Redesigning a small helical binder for ribosomal protein L25

The target is 50S ribosomal protein L25 from Buchnera aphidicola: MIIIYGEERIHTGKSASRRLRKNNNQIPSIIYGPKKPILHISLDHNTVFHLQQNNNFNNCLLTIKIAHKSYVVSVHAVQRHCFKKKILHIDFLYQ

The starting design is a 65-residue minibinder: SEDEQDEINDTFIEYREEQQEKIQKELAGLDDEEYAEKPKEYIKAIYKMAVREVKERRAARAAAQ

Computed backbone of the complex, before any changes:
């Protein structure tokens, strides 16, 4: 089981997401699923990028830890830059 | 072009973030099967919107010259 530490985002929207990606090297991400609320989070880009090189990231259940809470999720979709080695945004599905 | 694709990607992410919060209320009434599939439909639609918007912007810039 892969464990990823992240932070809950209180402020979302155009400029907040751009700052995360460009200034803080974070990936804006969401967790959603049936009958559960959307959770907006940020993840460290380098951590996630490294995990994807192991080939486990897309095929495994993941635990995302936010403060003292844990969320078991799967990767639902990944949006990547087509010319650069950058992850733009990740959709996670609650498990 | 590379510049156009970068503009599309930035626009897509902006729309993705803006639309998810507004759409979540509409998704609250869906059954479990639709909830799993509906976001994929929205992602595809948002990308098409972003492509259209960027092409219109670039055409307008070219016409203004």
């Amino acid at each position: 089981m892969i464990i990823i530490y992240g932070e809950e985002r209180i402020h979302t929207g155009k400029s907040a997401s751009r700052r995360l990606r460009k200034n803080n090297n974070q990936i804006p991400s969401i967790i959603y699923g049936p009958k559960k609320p959307i959770l907006h989070i940020s993840l460290d880009h380098n951590t996630v990028f490294h995990l994807q090189q192991n080939n486990n990231f897309n095929n495994c259940l993941l635990t995302i830890k936010i403060a003292h809470k844990s969320y078991v999720v799967s990767v639902h979709a990944v949006q990547r830059h087509c010319f650069k080695k950058k992850i733009l945004h990740i959709d996670f599905l609650y498990q | 072009s590379e510049d156009e694709q970068d503009e599309i990607n930035d626009t897509f992410i902006e729309y993705r973030e803006e639309q998810q919060e507004k759409i979540q209320k509409e998704l609250a009434g869906l059954d479990d099967e639709e909830y799993a599939e509906k976001p994929k439909e929205y992602i595809k639609a948002i990308y098409k919107m972003a492509v259209r918007e960027v092409k219109e912007r670039r055409a307008a810039r070219a016409a203004a010259q």

The site on L25 spans a basic helix carrying K14, R18 and R21, a sheet that includes I30, Y32, H76, Q79, L88 and D91, and loops bearing R9, P34, I38 and H81 to F83. The binder lays its first helix along this surface, while its second helix reaches the target's P34 and H76. All structures and binding effects here are computed, and none has been measured.

Each variant is compared with the template, meaning the best design so far. Substitutions always refer to the binder.

Q: What happens with Q20R and E21Q together in the first helix?

A: Predicted affinity is lower. In the template, Q20 rests against the target's I30 and I38, and E21 only grazes its T12. The variant cannot be placed reliably on L25. A positive charge may sit poorly beside those isoleucines, but the two substitutions cannot be judged separately.

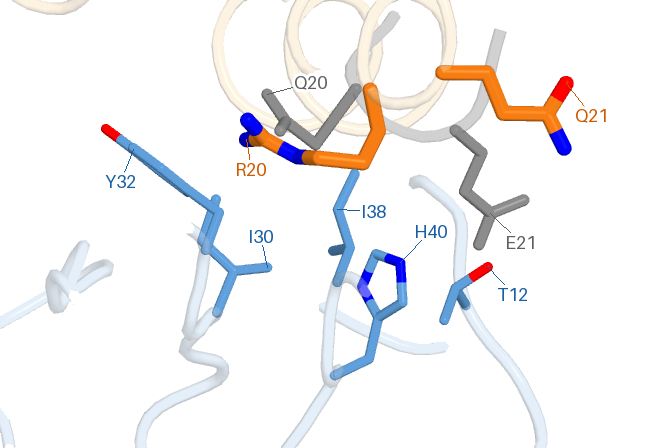
Q20R and E21Q near target T12, I30, Y32, I38 and H40, with old side chains gray, new ones orange and target residues blue. In every panel, a dashed line is a polar contact in that particular model; only those that persist from model to model count as bonds in the text.

Q: How does Q20M fare?

A: Predicted binding is essentially unchanged. Methionine keeps the contacts with the target's I30 and I38 and also reaches its Y32, while binder R57 comes near the like-charged target K14. The patch seems to accept a flexible, uncharged side chain, polar or not. The template keeps Q20.

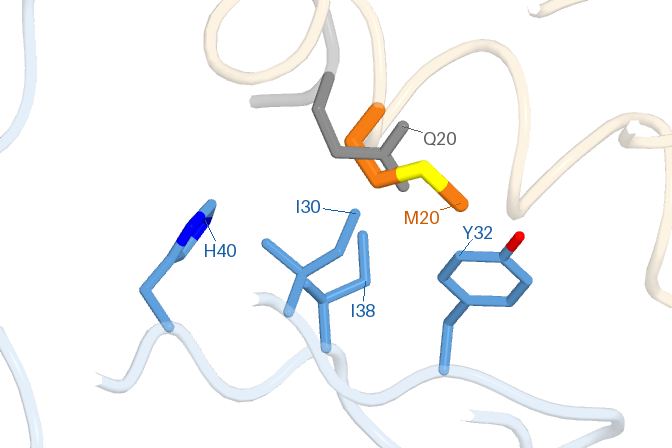
Q20M with target I30, Y32, I38 and H40.

Q: What about E14R with E21T?

A: The pair performs about as well as the template in silico and is not adopted. Arginine lies against the target's K14 as glutamate did, and threonine brushes target I38 instead of T12. Since even a charge reversal is tolerated, an attraction between binder E14 and that lysine probably matters little.

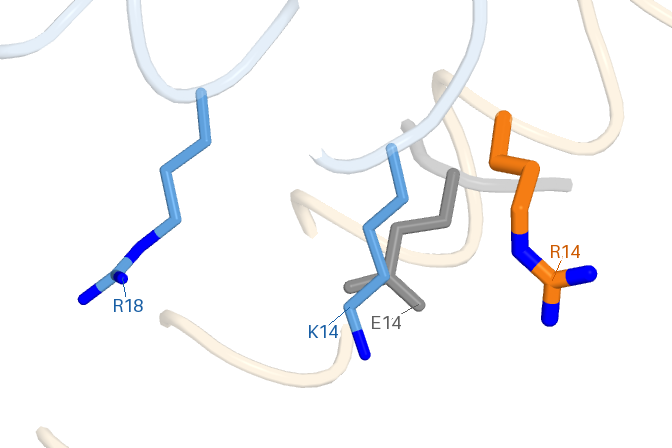
E14R beside target K14 and R18.

Q: What do Q5D and D10R do together?

A: This variant is expected to be a weaker binder. In the template, Q5 touches the target's C82 and F83, and D10 forms salt bridges with its R21 and K22. No dependable pose emerges for the variant. Arginine at position 10 would face positive charges, a plausible cause, though Q5D may contribute too.

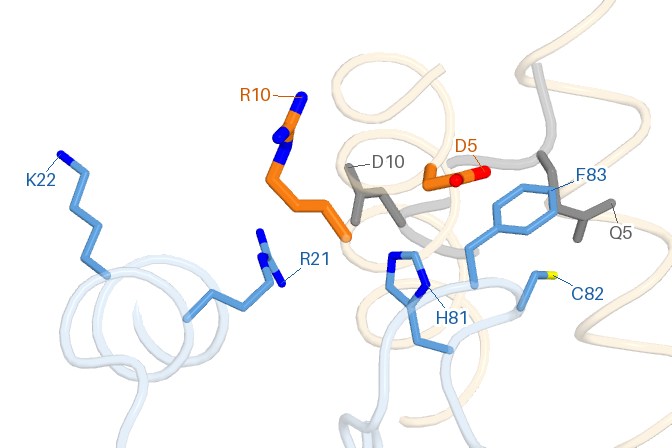
D10R and Q5D with target R21, K22, H81, C82 and F83.

Q: How does E2Q, at the start of the first helix, compare?

A: It is computed to be roughly neutral. Glutamine leans on the target's F83 just as glutamate did, and binder N9 picks up a hydrogen bond to target H81. The contact with the ring apparently needs no negative charge. The template stays as it is.

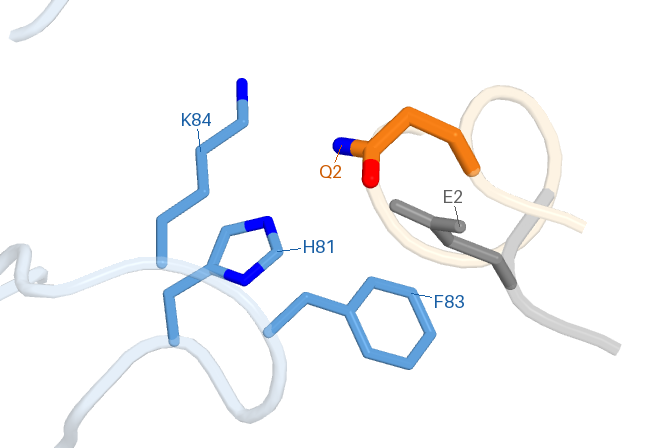
E2Q near target H81, F83 and K84.

Q: What is the effect of I13W?

A: Predicted binding is reduced. Binder I13 sits mid-helix against the target's R21 and L88, and with tryptophan there the complex has no trustworthy arrangement. Both side chains are hydrophobic, so the likely difficulty is fitting a broad, rigid ring into the space an isoleucine fills.

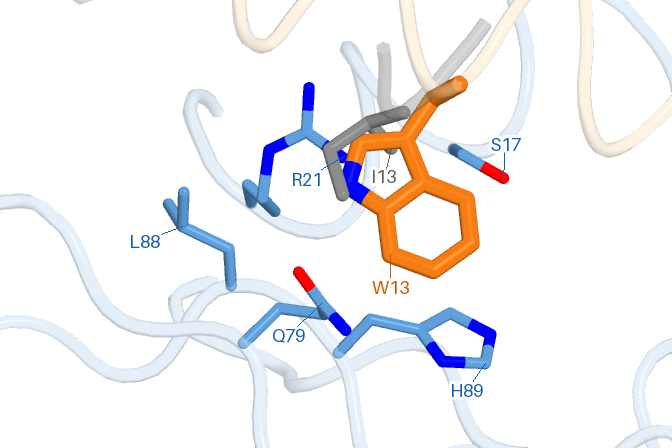
I13W among target S17, R21, Q79, L88 and H89.

Q: What follows from combining E2D and K22W?

A: The variant outperforms the template in silico and replaces it. Aspartate keeps the contact with the target's F83, and neither lysine nor tryptophan at binder position 22 touches L25 consistently. Elsewhere, binder D10 meets target K14, binder Y35 gains a backbone hydrogen bond with target H76, and binder R57 approaches K14. The substituted residues' own contacts do not explain the gain, and neither can take sole credit.

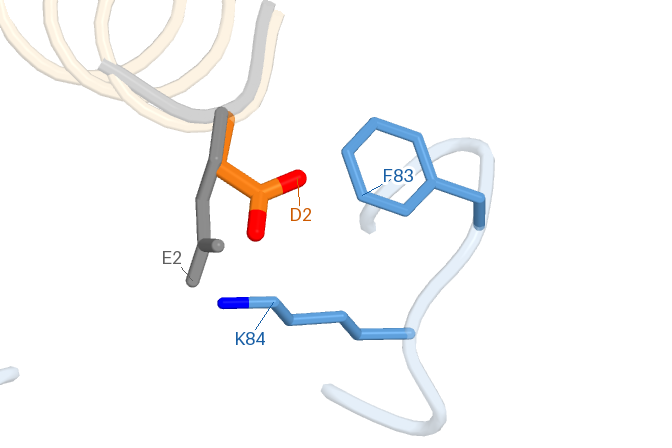
E2D near target F83 and K84, with the old binder overlaid on the new pose.

Q: How do Q5V and E14D perform together?

A: They are computed to be unfavorable. Valine still touches the target's C82 and F83, and aspartate still touches its K14. However, binder D6 loses a salt bridge to target K22 and binder D10 leaves K14, although binder A36 gains a backbone hydrogen bond with target H76. Both new residues favor helices less than the old ones, which might unsettle the first helix, but the cause is uncertain.

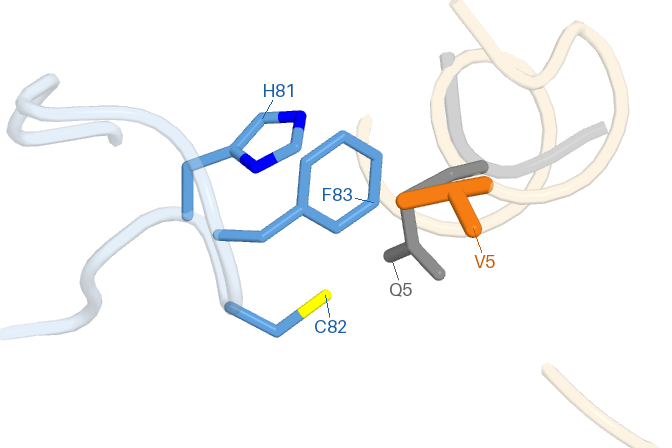
Q5V with target H81, C82 and F83.

Q: What happens with E17K?

A: Predicted affinity is far lower. Binder E17 forms a salt bridge with the target's R9, touches T12, and hydrogen bonds to S17 and the backbone of G13. With lysine, no convincing pose is found. The reversal probably removes a hydrogen bond acceptor that anchors the helix and sets a positive charge against R9.

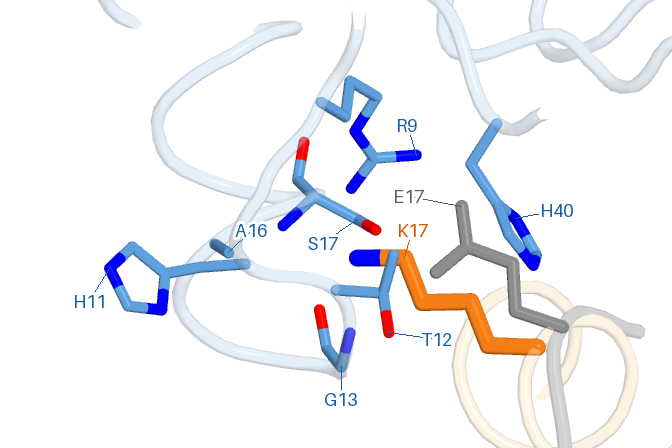
E17K near target R9, T12, G13, S17 and H40, with the variant overlaid on the earlier design's pose.

Q: What does I43V, in the second helix, do?

A: It underperforms in silico. Isoleucine packs against the target's Q79, whereas valine, one carbon smaller, only skims its D91. The backbone hydrogen bond between binder Y35 and target H76 also disappears. The extra reach of isoleucine may help seat this helix on the sheet.

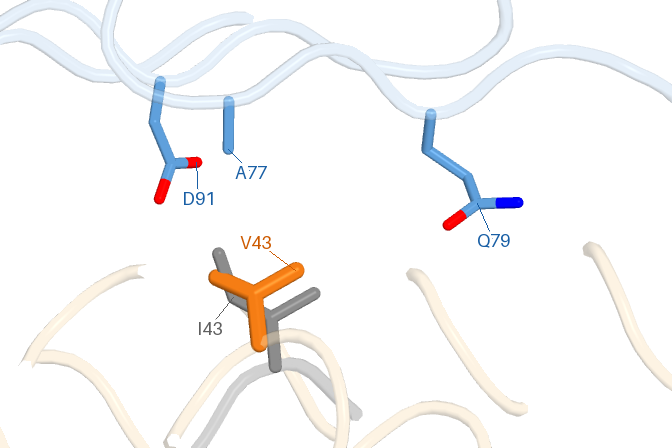
I43V with target A77, Q79 and D91.

Q: How does E14M compare?

A: Predicted affinity stays about level, and the template is retained. Methionine lies along the target's K14 as glutamate does, again suggesting that this contact does not depend on charge.

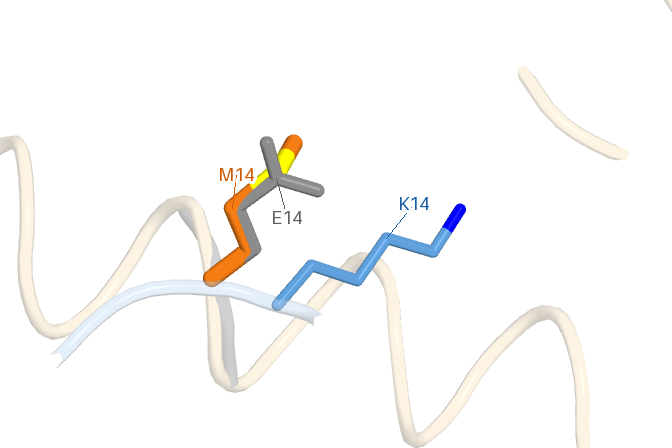
E14M beside target K14.

Q: And E14S?

A: Predicted binding again shows no real change, so E14 stays. Even the small serine keeps contact with the target's K14. Side chain length seems to count for little here as well.

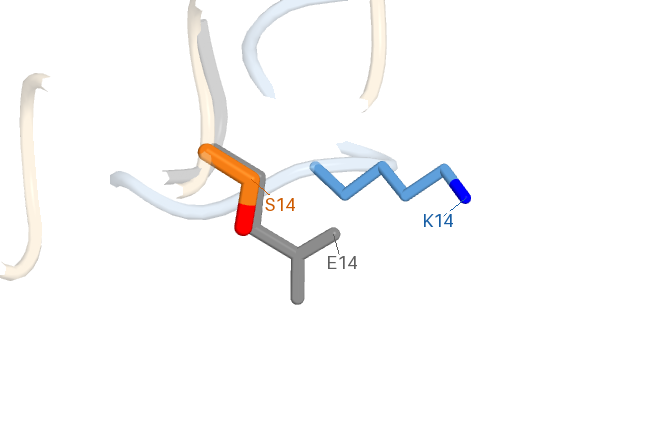
E14S beside target K14.

Q: What is the effect of D32Y in the second helix?

A: The variant is expected to be a stronger binder and becomes the template. Aspartate had no lasting contact with L25, but tyrosine rests on the target's P34. Aromatic rings pack well against proline, so this probably extends the interface.

The first helix adjusts too. Binder R16 gains a hydrogen bond to the target's own Y32, and binder E17 trades its bonds with target G13 and S17 for one with H40 and a contact with I30. Binder I13 loses touch with target L88.

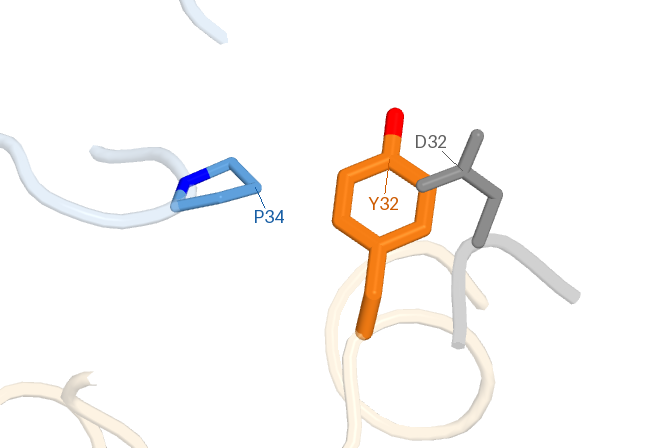
D32Y at target P34, with the old binder overlaid on the new pose.

Q: How does P39I, further along that helix, fare?

A: Predicted binding is greatly improved, and the substitution joins the template. Proline was touching the target's H76, while isoleucine contacts both H76 and target Y32. It likely fills the space between these rings better, and it restores the backbone NH that proline cannot offer a helix.

Binder Y32 now hydrogen bonds to the backbone of target Y94, and binder I13 returns to target L88. Binder D6 exchanges salt bridges with target R18 and K22 for a hydrogen bond to H81, and binder Q5 leaves target F83.

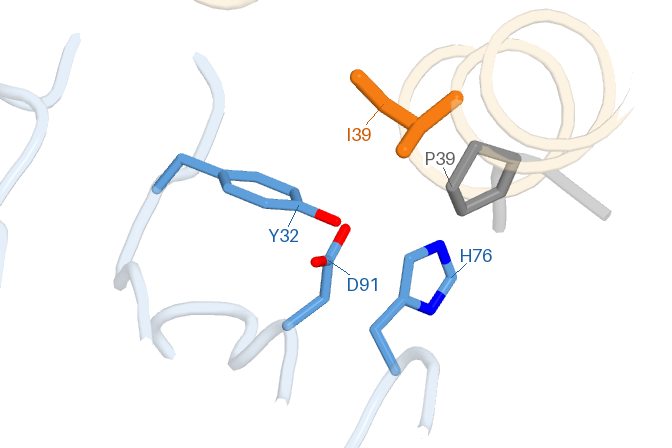
P39I with target Y32, H76 and D91, with the old binder overlaid on the new pose.

Q: What does R16K do in the first helix?

A: It is computed to be strongly unfavorable. Arginine both forms a salt bridge with the target's D91 and hydrogen bonds to its Y32. Lysine keeps the salt bridge but bonds to target Q79 instead, and the backbone hydrogen bond between binder A36 and target H76 is lost. Charge alone appears insufficient, perhaps because only arginine's broad guanidinium group can span D91 and Y32.

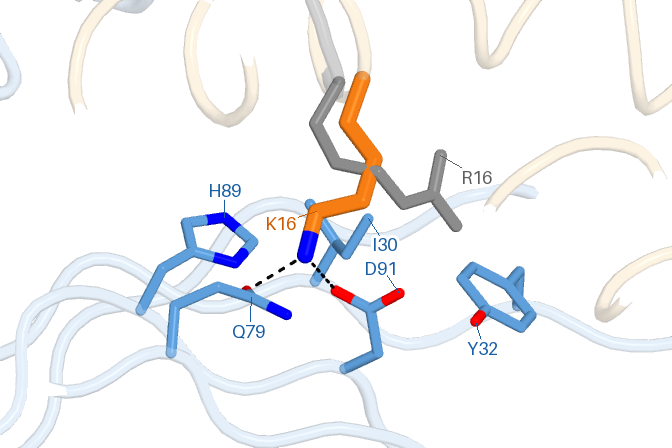
R16K among target I30, Y32, Q79, H89 and D91.

Q: What about E21V?

A: The variant is expected to bind about as well as the template, which is kept. Glutamate lies against the target's I38, while valine makes only glancing contact. That contact seems to contribute little.

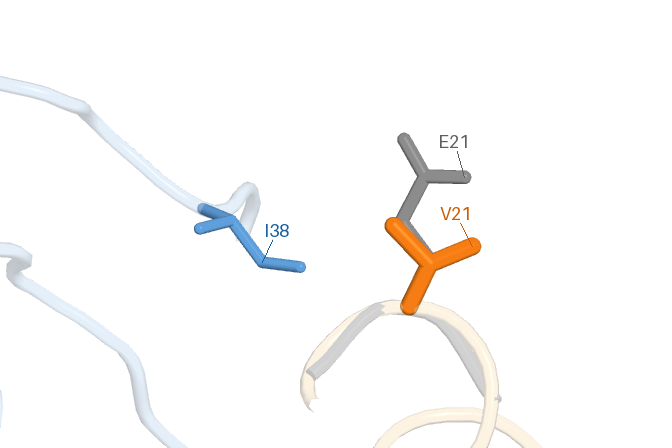
E21V beside target I38.

The best design carries E2D, K22W, D32Y and P39I. It far outperforms the starting design in silico, and its interface is predicted with confidence.

Its sequence is: SDDEQDEINDTFIEYREEQQEWIQKELAGLDYEEYAEKIKEYIKAIYKMAVREVKERRAARAAAQ

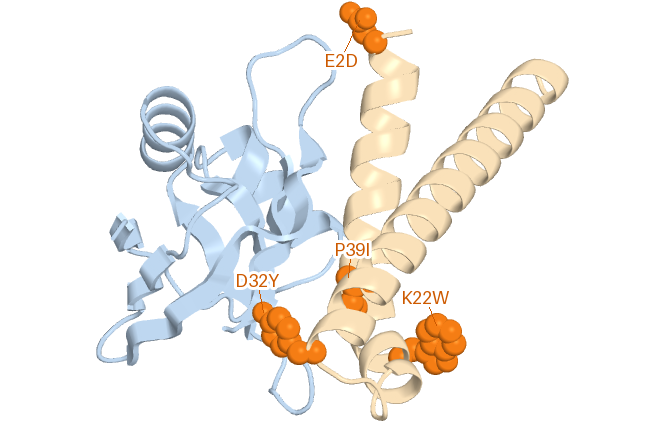
The final complex, with the target pale blue, the binder pale orange and side chains that differ from the start as orange spheres.

Against L25, the predictions favor a first helix with specific polar anchors: arginine at binder position 16 for the target's D91 and Y32, and glutamate at 17 for its R9. Aspartate at 10, facing target R18 and R21, also seems worth keeping, though it was only changed in a pair. Position 13 suits a compact hydrophobic residue against target L88, and position 20 accepts glutamine or methionine beside target I38.

On the second helix, the predictions favor tyrosine at 32 against the target's P34, isoleucine at 39 against its Y32 and H76, and isoleucine over valine at 43. Binder positions 14 and 21 look fairly permissive, and D2 and W22 are supported only together.

The choices to avoid are lysine at 16 or 17 and tryptophan at 13. The pairs Q20R with E21Q, Q5D with D10R, and Q5V with E14D are also predicted to weaken binding.